Researcher: The target is the putative phosphinothricin acetyltransferase YwnH from Rhodobacterales: MSKLSIRPGASADIRQVADLLNEIIAAGGTTALTEPMTRDALEGWLFDNADRSTWHVAIDDTGEMLGFQWIGIWPELPPEACDIGTFVKTGRSGLGIGSALFEATKQAAIDLGYDWINANIRADNSGGLAYYQSRGFRDWGQLDNIELADGTKVNKTLKRYDLKD

The starting design is a 77-residue minibinder: MSEEVKKLFREFYELRKNPHNEDNFPKMSRIAMRLVREYRKSGGKITLEGLSFSSEEEKEVYEFLLERVEAYAEYWR

The predicted pose of the binder on its target:
Amino acid sequence: MSKLSIRPGASADIRQVADLLNEIIAAGGTTALTEPMTRDALEGWLFDNADRSTWHVAIDDTGEMLGFQWIGIWPELPPEACDIGTFVKTGRSGLGIGSALFEATKQAAIDLGYDWINANIRADNSGGLAYYQSRGFRDWGQLDNIELADGTKVNKTLKRYDLKD
Amino acid sequence: MSEEVKKLFREFYELRKNPHNEDNFPKMSRIAMRLVREYRKSGGKITLEGLSFSSEEEKEVYEFLLERVEAYAEYWR
């Protein structure tokens, strides 16, 4: 049985992050991103605002990245909230990768001092909706008729996970 | 920048003053996405250069919003 390692992401992981994220973008339907991201753009995103953001990678015992999860600040959110992004390798869902990532992310969000985590999910991304619900996120809003870069219009579901009871 | 774009930044900033108001988040999100469209339409020429701000807080909100708009516009082509 391969072992799953969860750890903070580092510079050396950016190549595999790019490969994984761009595979998910190319498959479509699960992210608002419709164009490949360059390594430079990913590095900017994942390392920006490091005092308020973090990301974790899921690596198997061969060194293959199976997923990553990011939290950080966002202009629409109040300062006590972070946004979340979750990306798991196609065909590897159901192996507990997302659950393991979220346990690390949840602790990191607590350690960074956040009160809650926002998830902004395409309403047609049934897997993403089910994932966040299974983690204990609950609905708090929706956005209708959001235009993506390719002109596609989607609805978005807003879910939240409260870190302080 | 155009007067429409300036109005969108002002509207975002006003909503941002009450960030805990759940009705404000969808409105701010729609403004941000509208700004992404305006940024692309302008050929990437939205800038804060030459603007005056009433406070450092206003400047920081505009800068943060523009950073989001620029990042999102680059990946939406």

Where does it sit?

Modeller: All three binder helices meet the target's loop from I73 to E80, and helix 2 also lies across the strands bearing target W140, L143 and L158. The structures and binding effects here are predictions, not experimental findings.

Researcher: The first candidate pairs E67K and Y75M in helix 3. E67 has no steady partner, while Y75 rests on target M37 and A41. What is the impact?

Modeller: Predicted binding strength increases, and this becomes the working design. K67 forms a salt bridge with target D48, and M75 keeps the M37 contact. The charge pairing plausibly helps, though neither substitution is isolated.

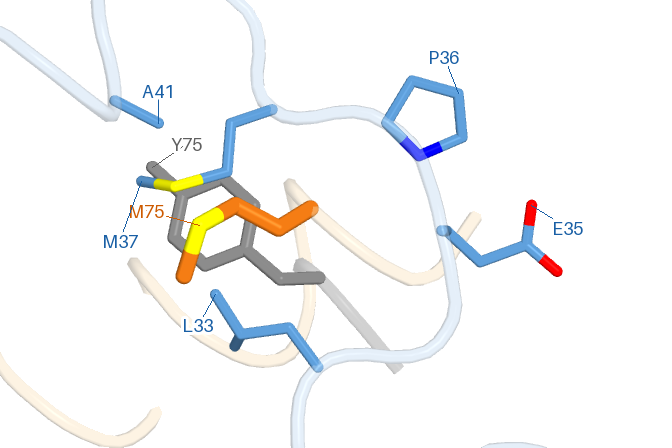
Y75M, with the old side chain gray, the new one orange, and target residues including M37 and A41 blue. Only one of the repeated predictions is pictured each time, with dashes for its possible hydrogen bonds; some don't hold up in repeat predictions, and the text doesn't count them.

Researcher: F25 in helix 2 nestles among target E76, L77, W140, L143 and L158, and loop residue W76 meets target L33, E35 and A149. Do F25L and W76Y improve binding?

Modeller: No, predicted binding is worse. L25 loses L143 and L158, and Y76 only grazes target A32 and L33. Both smaller side chains seem to cover less surface.

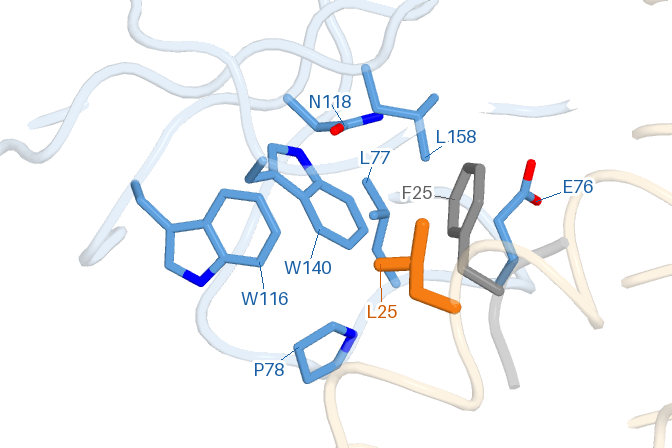
F25L beside target L77, W140 and L158.

Researcher: F12 in helix 1 lies against target P75 and E76, and F64 in helix 3 against I73, W74 and P75. Do F12Y and F64E undermine the working design?

Modeller: Yes, severely in the prediction, with no reliable placement for the binder. A charge on that nonpolar patch may be costly, but the added hydroxyl could also contribute.

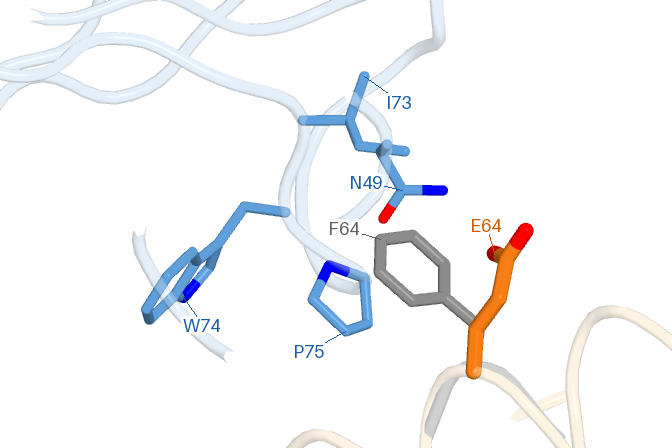
F64E, overlaid on the earlier pose, near target I73, W74 and P75.

Researcher: R16 in helix 1 hydrogen-bonds to the target backbone at P75 and L77, and M75 touches target M37. What do R16L and M75R do?

Modeller: They impair predicted binding, and the binder docks differently. L16 merely brushes target E76, while R75 moves to target P79 and E80, bonding with the G113 backbone and D115. Leucine cannot make arginine's hydrogen bonds, which may unsettle the original pose.

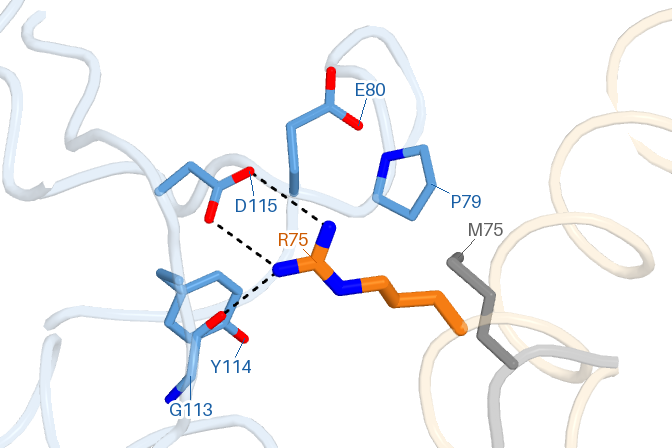
M75R near target P79, E80, G113 and D115, with the old binder overlaid on the new pose.

Researcher: Next come F25I, in the pocket by target L77 and W140, and M33K, where helix 2 touches target L148. How does binding change?

Modeller: Predicted strength falls sharply, and no dependable pose emerges. Losing a ring and putting a charge beside leucine are both possible causes.

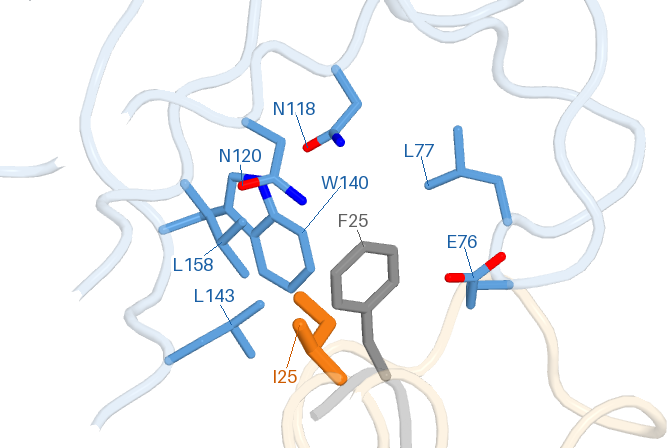
F25I, overlaid on the earlier pose, among target L77, W140 and L158.

Researcher: Does R16S alone, replacing the arginine that holds the backbone of target P75 and L77, make binding better?

Modeller: No, it is predicted to be far worse, leaving the pose uncertain. Like leucine, serine probably cannot replace arginine's long reach to the backbone oxygens.

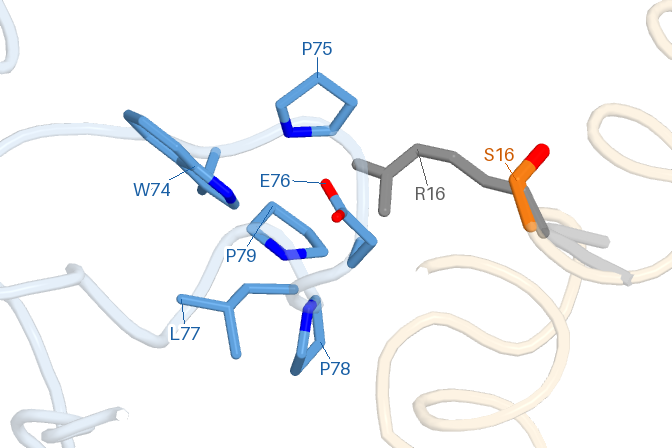
R16S, overlaid on the earlier pose, beside target P75 and L77.

Researcher: L65 in helix 3 hardly meets target P75. Does L65Y undermine anything?

Modeller: Yes, predicted binding suffers greatly, with no trustworthy pose. So faint a contact doesn't explain that; the bulkier ring might disturb the binder's own packing.

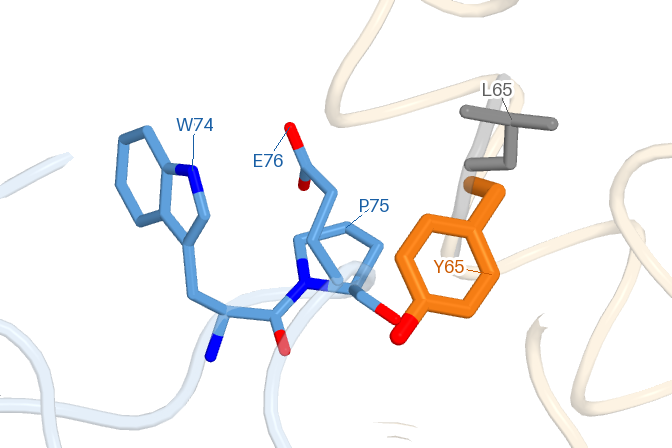
L65Y, overlaid on the earlier pose, near target W74, P75 and E76.

Researcher: What does F25L do by itself, in the pocket lined by target L77, W140, L143 and L158?

Modeller: It impairs predicted binding. Leucine keeps target E76, L77 and W140 but again misses L143 and L158, suggesting that the pocket suits a larger, flat ring.

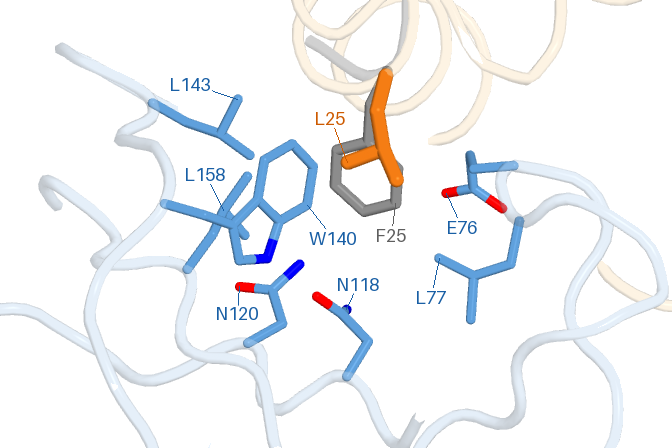
F25L among target L77, W140, L143 and L158.

Researcher: S29 in helix 2 just skims target E76 and L143. What is the impact of S29E?

Modeller: Predicted binding strength increases, so it joins the working design. E29 lies against target L143, hydrogen-bonds to N120 and pairs with K156. Those gains apparently outweigh the like charge of nearby target E76.

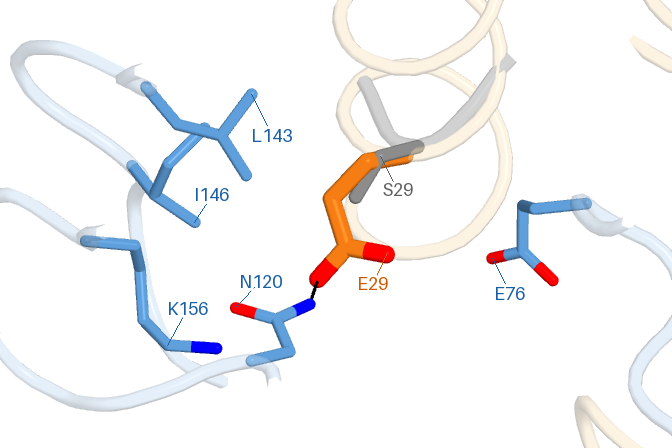
S29E with target E76, N120, L143 and K156.

Researcher: E22 in helix 2 touches target W140, and Y72 in helix 3 touches target W74. Is binding better with E22Y and Y72V?

Modeller: Yes, predicted binding goes up, and both are kept. Y22 adds target P78 and W116, while V72 still meets W74. An uncharged residue may suit those rings better, though the credit cannot be divided.

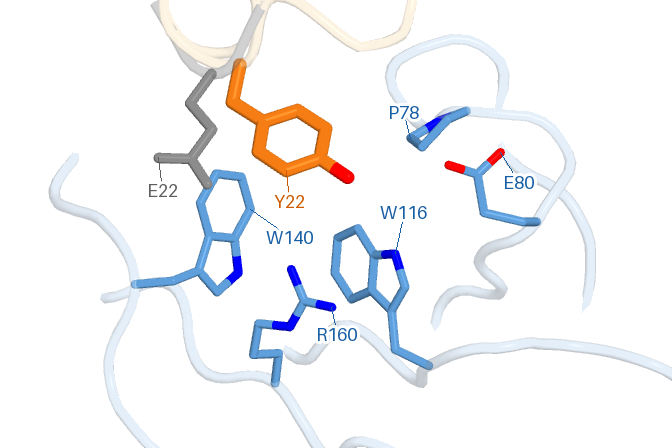
E22Y near target P78, W116 and W140.

Researcher: Y22 now spans target P78, W116 and W140, and F25 fills the neighboring pocket. Do Y22V and F25Y undermine that arrangement?

Modeller: No, they are predicted to build on it, and both carry forward. V22 retains target P78 and W116. Y25 gives up L143 but hydrogen-bonds to target N118 and N120, while binder E29 loses its K156 salt bridge. The hydroxyl finding polar partners is a likely benefit.

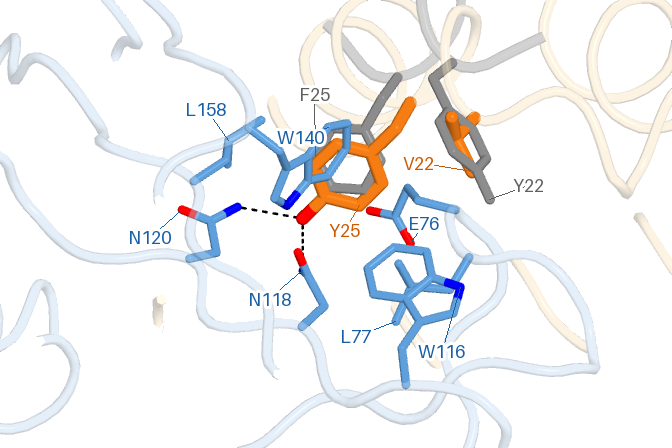
F25Y and Y22V among target W116, N118, N120 and W140.

Researcher: Loop residue H20 touches target P79 and hydrogen-bonds to E80, and F64 covers target I73 to P75. What do H20E and F64L do?

Modeller: They badly impair predicted binding. E20 puts a negative charge beside target E80, L64 loses W74, and binder V22 slips off its partners. Repulsion and thinner packing may both matter.

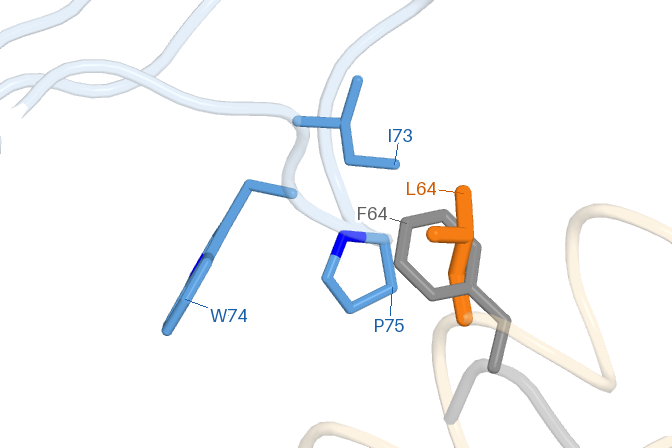
F64L against target I73, W74 and P75.

Researcher: Y25 bonds to target N118 and N120, and F64 leans on target W74. What is the impact of Y25F with F64L?

Modeller: Predicted strength drops steeply. F25 regains target L143 but has no hydroxyl for the asparagines, L64 misses W74, and V22 again comes away. Either substitution could be responsible.

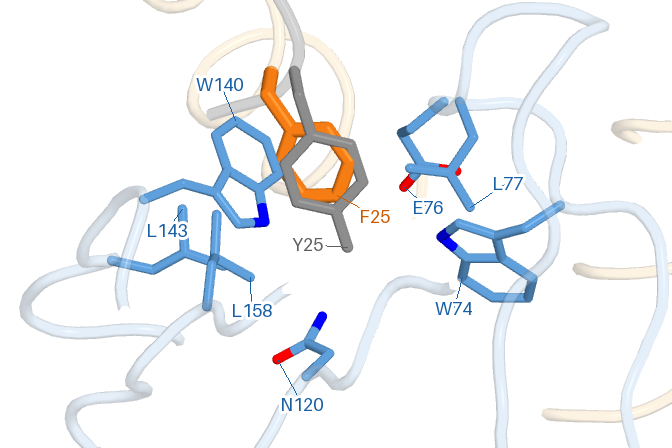
Y25F near target L77, N120, W140 and L143.

Researcher: P19 sits lightly by target P78 and P79, and H20 bonds to target E80. Do P19S and H20E give better binding?

Modeller: No, the prediction is worse. S19 touches target P78, but E20 scarcely reaches P78 or E80. The lost hydrogen bond may matter, as may a loop loosened without its proline.

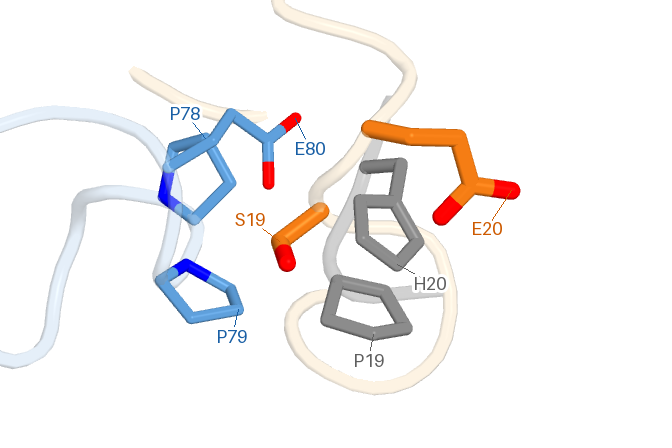
H20E and P19S beside target P78, P79 and E80.

Researcher: F64 rests on target I73 to P75, and W76 now spans target A32, L33, L148 and A149. Do F64L and W76Q undermine the working design?

Modeller: Yes, predicted binding weakens. L64 once more lacks target W74, and Q76 only grazes L148 and A149. Both patches seem to prefer broad rings.

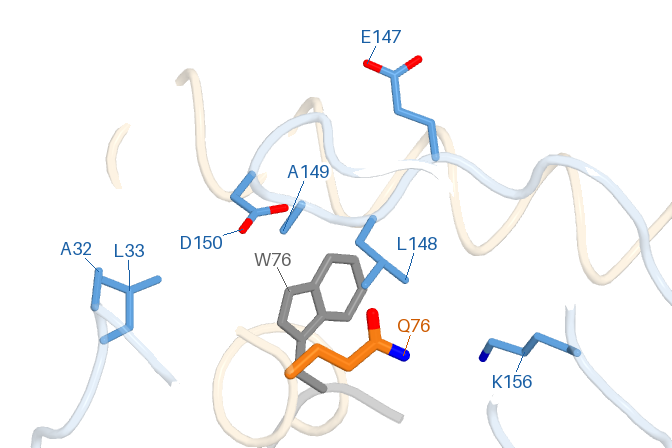
W76Q near target A32, L33, L148 and A149.

Researcher: Y25 holds target N118 and N120, and M75 now contacts target L33, M37 and W45. What do Y25M and M75F do?

Modeller: They impair predicted binding. M25 keeps the packing partners but loses both hydrogen bonds, a plausible cost, while F75 trades target W45 for A41.

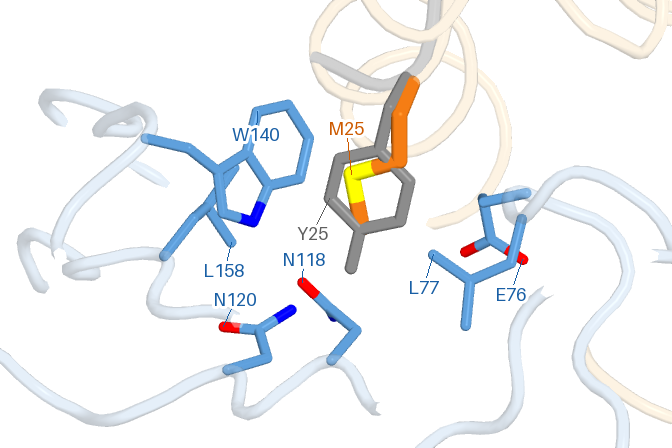
Y25M among target N118, N120, W140 and L158.

Researcher: Which design comes out best, and what does this target want?

Modeller: The one carrying E22V, F25Y, S29E, E67K, Y72V and Y75M. It is predicted to bind far better than the start, with a confidently modelled interface: MSEEVKKLFREFYELRKNPHNVDNYPKMERIAMRLVREYRKSGGKITLEGLSFSSEEEKEVYEFLLKRVEAVAEMWR

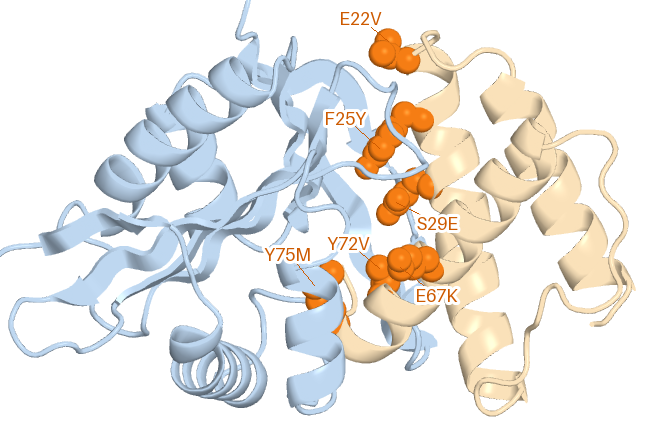
The final complex, target pale blue and binder pale orange, with side chains that differ from the start as orange spheres.

The predictions favor gripping the target's I73 to E80 loop with arginine at binder position 16, phenylalanines at 12 and 64, and histidine at 20. They favor an aromatic ring at 25, particularly tyrosine reaching target N118 and N120, with glutamate at 29 and an uncharged residue at 22. At the edges, they favor K67 opposite target D48, and M75 and W76 on nonpolar surface.

They disfavor serine or leucine at 16, leucine at 25 and tyrosine at 65. On evidence from paired substitutions only, they also argue against an acid facing target E80, charges at 33 or 64, and smaller side chains at 64 or 76.